# A helical minibinder against a Bacteroidota lipocalin-like protein

The starting design was a 63-residue minibinder that laid two helices across the strands and adjoining loops of its target, a lipocalin-like domain-containing protein from Bacteroidota.

Target sequence: MKKITTYIILLFFVFSCNDDDINNDQFLGTWSLINYQCCKFSPEIFSPERINYTFFPNFSLDVQITGELGNESLVPIQENGIYSYSLELNKITIDGREYDYSFEEDLLILMDNPEADGPIIIFTKN

Starting binder: SHLSKEEMKKIAIRITRPAIKIIQEIQKKYGPKLSQIKDPNAKKLVEILYGIFRFNRRILALR

Co-folded model of the target and the binder:
């Protein structure tokens, strides 16, 4: 009786330890893009809630831009709409473009080869 | 004082945040472009803050 119960508990723990899925929980909700830095161009700084990314559990992304971006803006998504995203370990692909991601407090930071003049994108959580 | 790469990256991000807020306030008054800042002291401040972004970029690129 006790041995059988012990084996069942151990099996249960083994299955639980094997569930190391990449989940999107930290991304869910609405994020404001507040800073875009790329290449040799001047950084772009946006007011909160001007450019909103909403990540949904189904791996869709709603992008809402209030007003017009200037013709010189280099932000990667320039039109309102529904896009897709996917996750790998420490990487997010948004609309076919891959970034390393990190979270710091209420900030989300995306980077694509910043050492080779690739972009850095900073979001704040709403 | 042997800061790890991760600690340096966190500090770089935390320093960037107030710089962004200062620029946001200046942009409310003048507009989003550096050329639109008519006050030379405010323009110089934004140029200095852009330099902070360039420096922090090197920290954030650490492997």
């Amino acid at each position: 009786m006790k041995k059988i119960t012990t084996y069942i508990i151990l099996l249960f723990f083994v299955f639980s330890c094997n569930d190391d899925d990449i989940n999107n929980d930290q991304f869910l909700g609405t994020w404001s893009l507040i800073n875009y830095q790329c290449c040799k161009f001047s950084p772009e700084i946006f007011s909160p809630e001007r450019i909103n990314y909403t990540f949904f559990p189904n791996f869709s992304l709603d992008v809402q831009i209030t007003g017009e971006l200037g013709n010189e803006s280099l932000v990667p998504i320039q039109e309102n709409g529904i896009y897709s995203y996917s996750l790998e370990l420490n990487k997010i692909t948004i609309d076919g473009r891959e970034y390393d991601y990190s979270f710091e407090e209420d900030l989300l930071i995306l980077m694509d080869n910043p050492e080779a003049d690739g972009p850095i994108i900073i979001f704040t959580k709403n | 004082s042997h800061l790890s790469k991760e600690e340096m990256k966190k500090i770089a991000i935390r320093i960037t945040r107030p710089a962004i807020k200062i620029i946001q306030e200046i942009q409310k008054k003048y507009g989003p472009k550096l050329s639109q800042i008519k006050d030379p002291n405010a323009k110089k401040l934004v140029e200095i803050l852009y330099g902070i972004f360039r420096f922090n970029r090197r920290i954030l690129a650490l492997r």

Helix 1 ran from an acidic patch, where binder K10, I13, R14 and R17 met target E104, E105 and D106, past binder I20 on target I34 and N35, to binder I23, Q24 and Q27 around target I45 and F46. Helix 2 set binder Y50 and F53 against target P43, with R57 and A61 reaching the target loop from P114 to G118.

The structures and effects on binding described here all came from prediction, so they are plausible estimates and not measurements. Each mutant was built on, and compared with, the best design so far, the incumbent. Residues below belong to the binder unless assigned to the target.

## Helix 1 and the acidic patch

R17M/I20K was predicted to destabilize the complex severely. R17 had formed salt bridges with target E105 and D106, and I20 had rested on target I34 and N35. The mutant had no reliable placement, perhaps because lysine brought a charge onto a largely nonpolar spot, though the two mutations could not be separated.

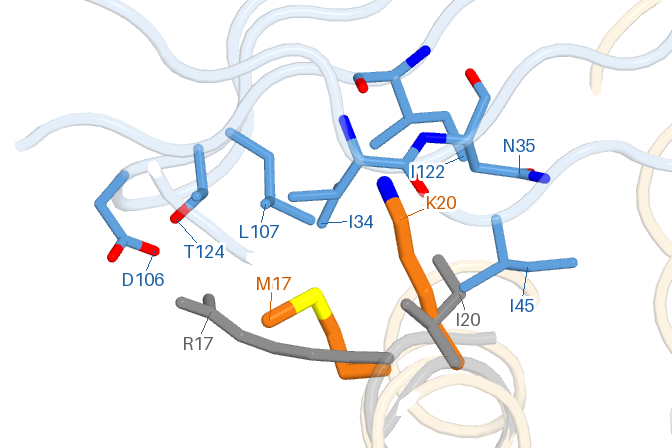
R17M/I20K overlaid on the earlier pose near target I34, N35, D106 and L107, with old side chains gray, new ones orange and target residues blue. Only one of the repeated predictions is pictured each time, with dashes for its possible hydrogen bonds; only those that persist from model to model count as bonds in the text.

R17L/Q36D left predicted stability about the same, and the starting design stayed. Leucine gave up the salt bridges and a hydrogen bond to target T124, and only grazed target I34 and L107. Position 36, in a loop, made no lasting contact either way. The arginine's charge therefore seemed dispensable.

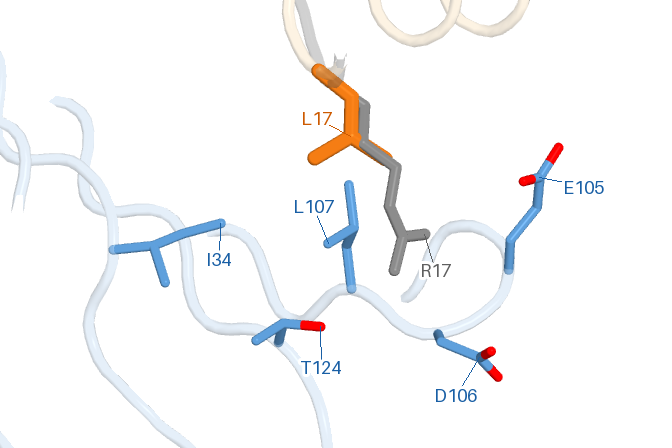
R17L with target I34, E105, D106, L107 and T124.

With K10G/Q27E, the model predicted a strongly destabilized complex. K10 had lain against target E104, while Q27 had packed on target I45 and hydrogen-bonded to its backbone. No dependable pose emerged. Glycine tends to loosen a helix, and glutamate lacks glutamine's hydrogen-bond donor, so either could have contributed.

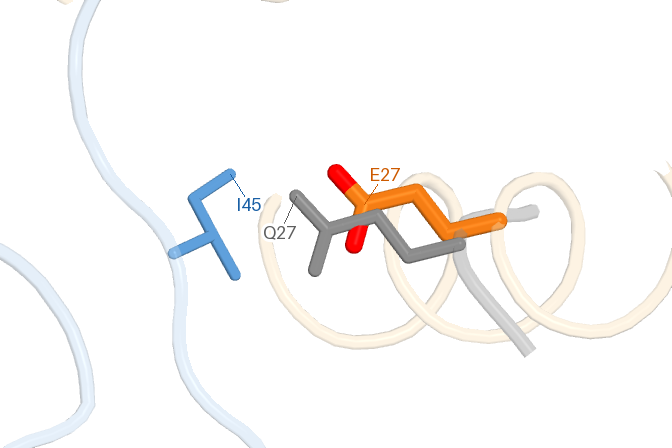
Q27E beside target I45.

## Helix 2 and the neighboring face of helix 1

Y50R/R57Y was also predicted to destabilize the complex greatly. Y50 had covered target P43, and R57 had packed on target I120 while bonding to the backbone of target G118. The mutant could not be placed with confidence. Aromatic rings stack well on proline, so losing the ring at 50 was one plausible cause.

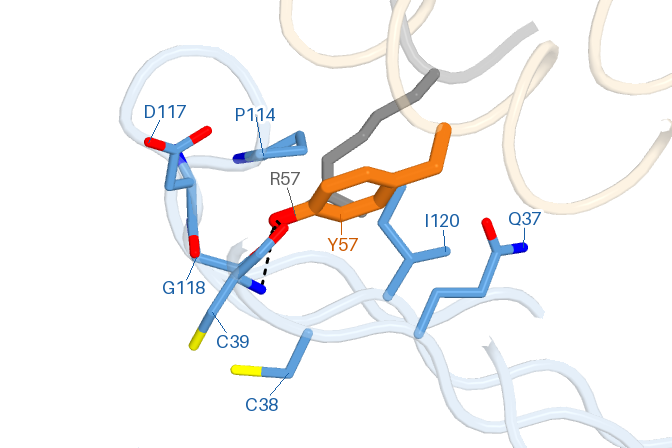
R57Y among target Q37, P114, D117, G118 and I120.

For I23V/A61E, the prediction was a plainly less stable complex. Valine still touched target I45, and glutamate still lay on target P114 and E115. The partners alone did not explain the loss, but valine offers less surface and the new carboxylate sat beside an acidic residue.

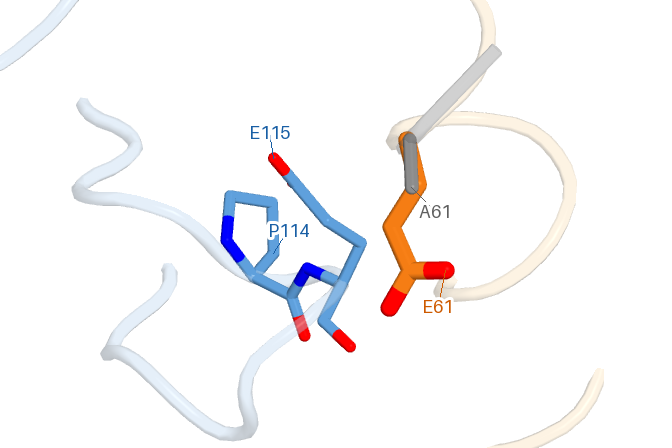
A61E against target P114 and E115.

R17Y/F53M was predicted to stabilize the complex and became the incumbent. Tyrosine traded the arginine's salt bridges for packing on target I34 and L107, which leucine had hardly reached. Methionine kept the phenylalanine's hold on target P43 and I45 but left target Q37. A broad ring at 17 probably suited those nonpolar residues, although the gain belonged to the pair.

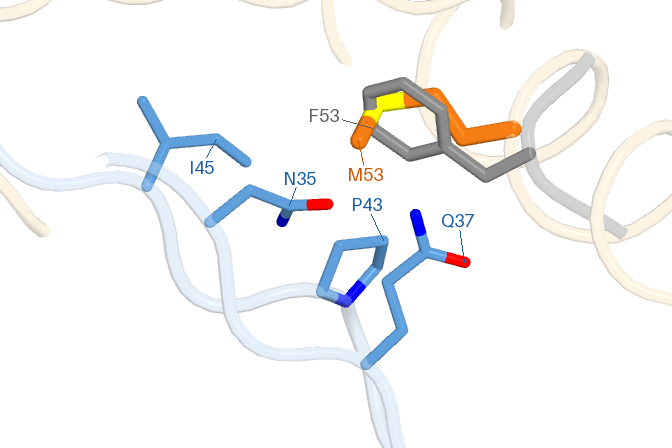
F53M with target N35, Q37, P43 and I45.

## The far end of helix 2 and the binder's loop

A large predicted destabilization followed R58E/L60Y. Position 58 had no persistent contact before or after, and tyrosine lay on target M111 and I120 as leucine had. M53 picked up target Q37, while A61 lost target P114. The bulkier ring may have nudged the helix, and glutamate may have been unwelcome near the acidic target loop.

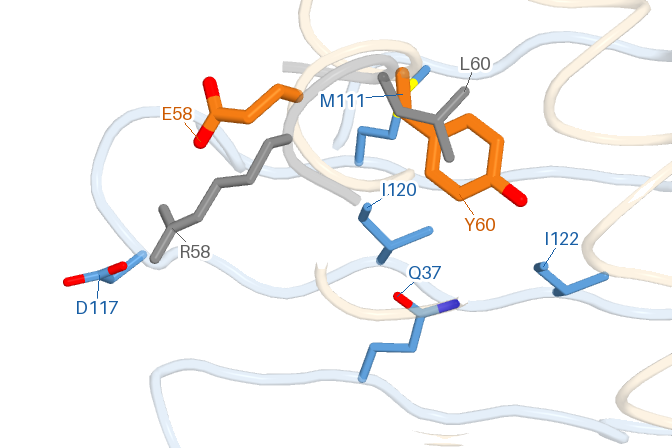
L60Y and R58E near target M111, D117, I120 and I122.

S35E/L60I was predicted to make the complex more stable, and both mutations were carried forward. Loop position 35 stayed clear of the target. Isoleucine kept target I120 but let go of target M111, and R14 gained a salt bridge to target E105. A compact side chain at 60 may have let the binder settle better, though its share was not isolated.

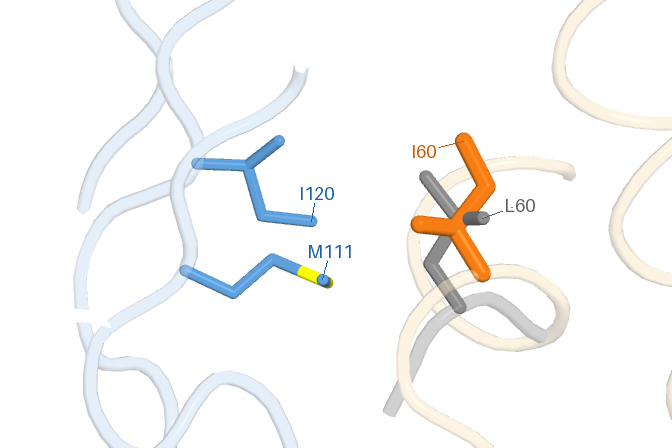
L60I beside target M111 and I120.

## The middle of helix 1

I20M/Q24M sharply destabilized the predicted complex. In the incumbent, I20 sat on target I34 and N35, while Q24 bonded to the backbone of target F46 and lay along target S47 and P48. The mutant found no convincing pose. Methionine could supply neither isoleucine's branched shape nor glutamine's amide.

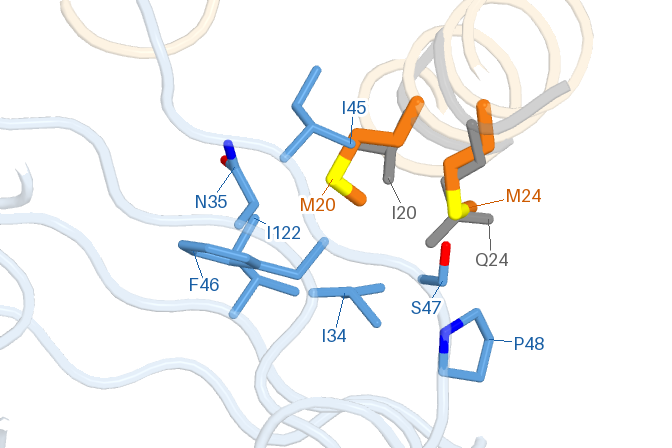
I20M and Q24M with target I34, N35, I45, F46, S47 and P48.

I20T/R58N was predicted to destabilize the complex. Threonine packed on target I34 and I45 and hydrogen-bonded to target N35, while position 58 remained out of contact. R57 gained a backbone bond to target Q37, but K33 lost a salt bridge to target E72. The added hydrogen bonds apparently did not repay the lost nonpolar bulk and positive charge.

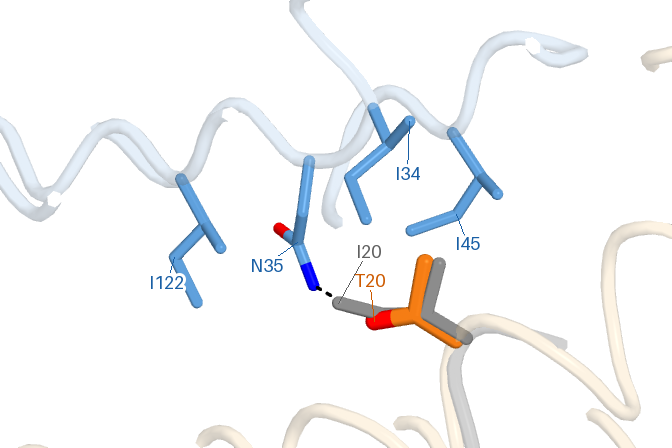
I20T among target I34, N35, I45 and I122.

Y17K/I23V likewise lowered the predicted stability. Lysine restored salt bridges to target E105 and D106 and kept target L107, but abandoned target I34. Valine stayed on target I45, which Y50 now also touched, and R57 lost its bond to the backbone of target P114. Packing at 17 may have been worth more than charge, but I23V had now appeared in two losing mutants and could have been responsible.

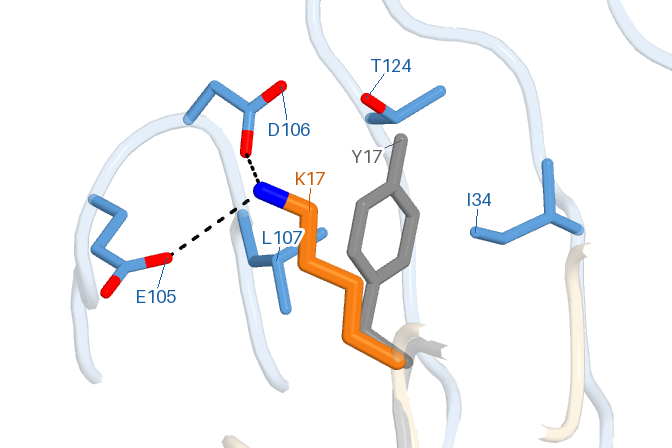
Y17K with target I34, E105, D106, L107 and T124.

## Backbone hydrogen bonds and packing sites

Q24Y/R57L was predicted to be heavily destabilizing. Q24 had bonded to the backbone of target F46, and R57 to those of target P114 and G118 while packing on target Q37 and I120. The model gave no trustworthy arrangement. Leucine's side chain cannot hydrogen-bond, and tyrosine was probably a poor geometric substitute for the amide at 24.

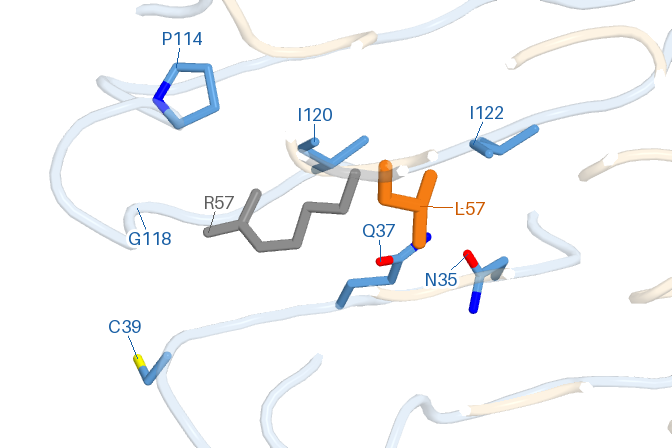
R57L overlaid on the earlier pose, with target Q37, P114, G118 and I120.

The R57T/A61F mutant came out far less stable in the prediction. Threonine bonded to target Q37 and touched target I120, but no longer reached the loop backbone. Phenylalanine spread from target P114 onto target M111 and I120. Meanwhile I60 lost target I120, and K10 and R14 lost target E104 and E105, suggesting that the whole binder had shifted.

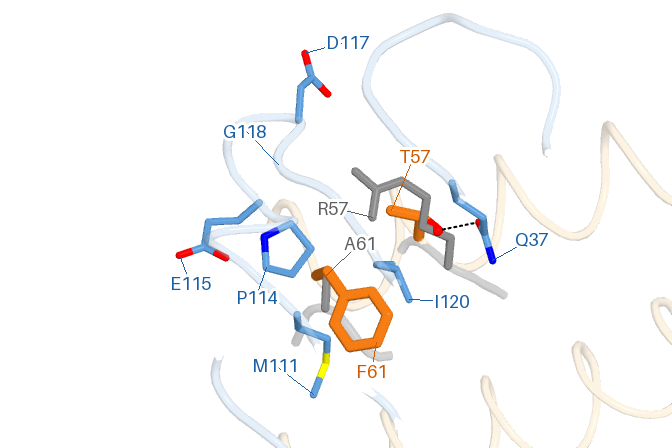
R57T and A61F with target Q37, M111, P114, G118 and I120.

I20N/Y50E was predicted to destabilize the complex drastically. It removed the isoleucine from target I34 and N35 and the ring from target S42 and P43, and no pose was well supported. Polar replacements on both helices probably left too little nonpolar surface to bury.

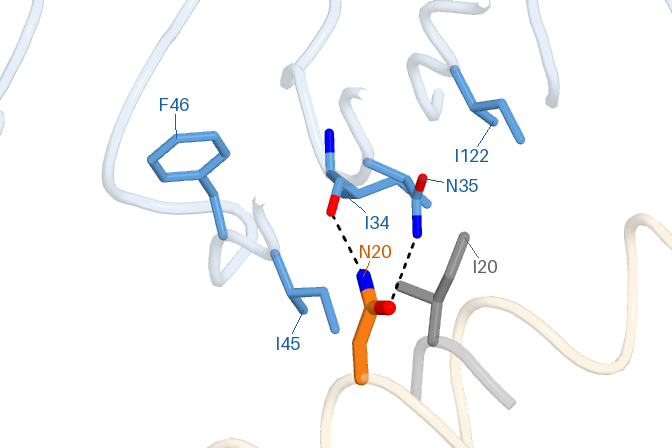
I20N near target I34, N35, I45 and F46.

For R14H/Y50W, too, the computed destabilization was large. Histidine lost the arginine's salt bridge to target E105, while tryptophan kept the tyrosine's packing on target S42 and P43. The bridge from K33 to target E72 also disappeared. These changes did not readily account for so large a drop.

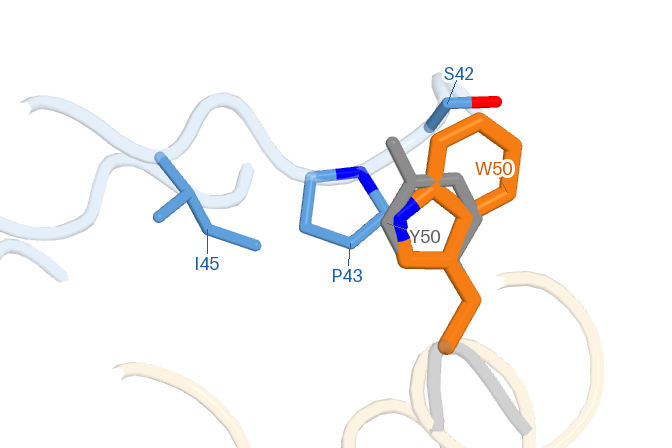
Y50W with target S42, P43 and I45, the old binder overlaid on the new pose.

## Around the target's P114 to G118 loop

R58H/R63E was predicted to leave the complex much less stable. Neither residue at 58 held a contact. The terminal R63 had packed against target E115 and formed a salt bridge with it, whereas glutamate put like charges close together. Repulsion there was the likeliest explanation.

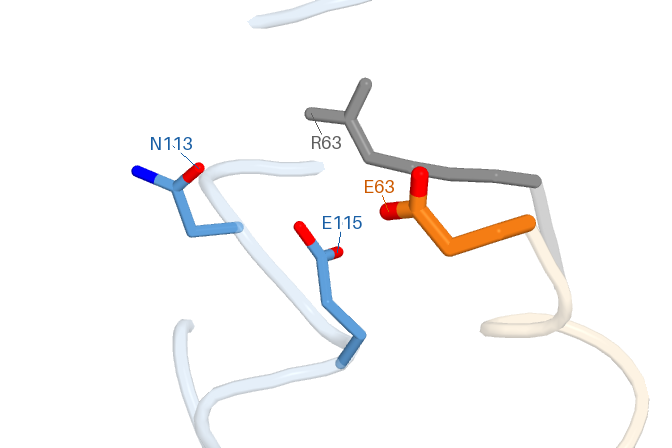
R63E beside target N113 and E115.

P18I/R57K stabilized the complex in the prediction and took over as incumbent. Lysine preserved the packing on target Q37 and I120 and the bond to the backbone of target G118, dropping the one to target P114. Position 18 stayed off the target. The contacts did not explain the gain, but removing a mid-helix proline may have steadied helix 1.

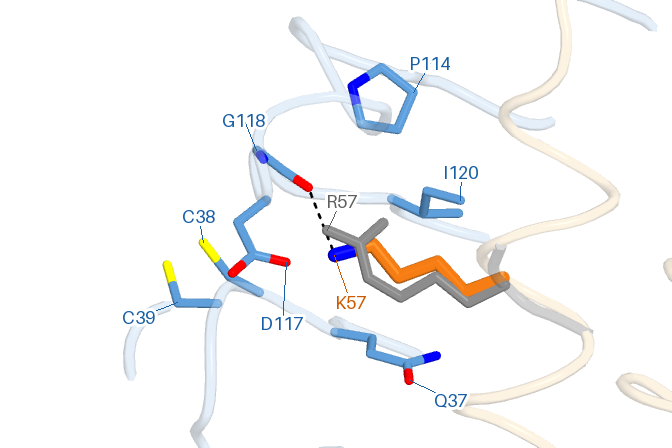
R57K with target Q37, P114, D117, G118 and I120.

Y50W/K57Y made no clear difference to predicted stability and was not kept. Tryptophan again covered target S42 and P43. Tyrosine retained the lysine's partners, and also packed on target P114 and bonded to its backbone. R58 gained a salt bridge to target D117, and R63 packed on target E115. Both mutant residues were tolerable here, so their earlier losses may have reflected the accompanying mutations or the different background.

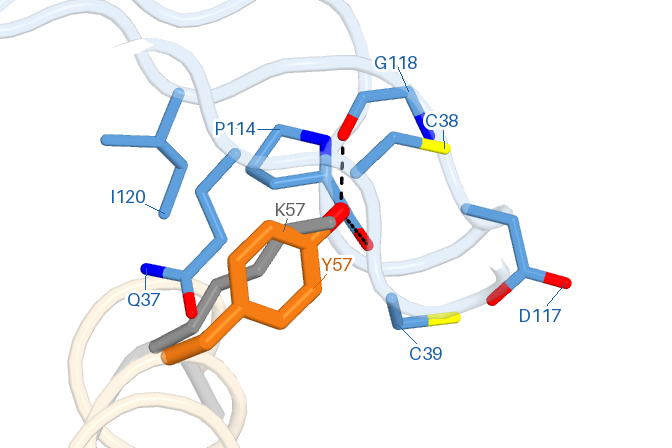
K57Y among target Q37, P114, D117, G118 and I120.

With R14Y/M53I, predicted stability was essentially unchanged, and the incumbent stood. Tyrosine gave up the salt bridge to target E105, and isoleucine kept target P43 while exchanging target I45 for target Q37. K57 moved from target Q37 toward target P114, A61 gained target E115, and I13 lost target E104. The bridge at 14 was apparently not essential.

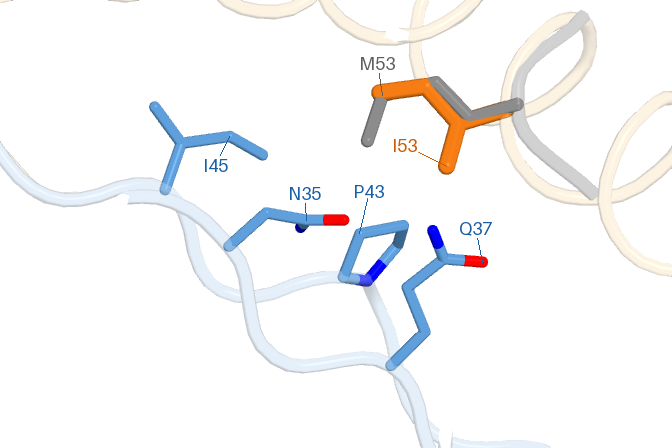
M53I with target N35, Q37, P43 and I45.

## The overall interface

The best design carried R17Y/P18I/S35E/F53M/R57K/L60I. It was predicted to form a far more stable complex than the starting design, with a confidently modelled interface.

Final binder: SHLSKEEMKKIAIRITYIAIKIIQEIQKKYGPKLEQIKDPNAKKLVEILYGIMRFNKRIIALR

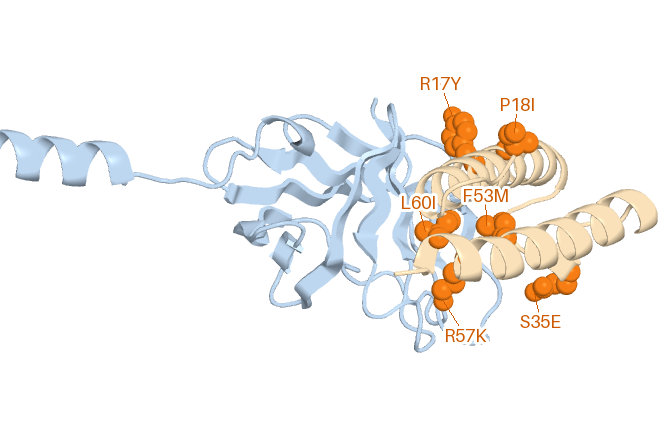
The whole final complex, with the target pale blue, the binder pale orange and side chains differing from the start as orange spheres.

The predictions favored nonpolar packing along helix 1: tyrosine at 17 over target I34 and L107, isoleucine at 20 on target I34, N35 and I45, and isoleucine at 23 on target I45. Every mutant that replaced I20 or shortened I23 lost ground, always alongside another mutation. The glutamines at 24 and 27 appeared worth keeping for their hydrogen bonds to the target backbone.

On helix 2, they favored an aromatic ring at 50 over target P43, with a hydrophobic residue such as methionine at 53. Position 57 seemed to need enough length to pack on target I120 and donate a hydrogen bond to the backbone of target G118, as lysine, arginine and tyrosine could. Isoleucine at 60 and alanine at 61 fared better than the mutants carrying rings there.

Positive charge suited the acidic rim, with K10 beside target E104, R63 bridging target D100 and E115, and R58 near target D117, although the salt bridges from 14 and 17 looked replaceable. The predictions argued against acidic residues at 58, 61 and 63, polar residues at 20, charges at 50, short side chains at 57, and perhaps proline or glycine within helix 1.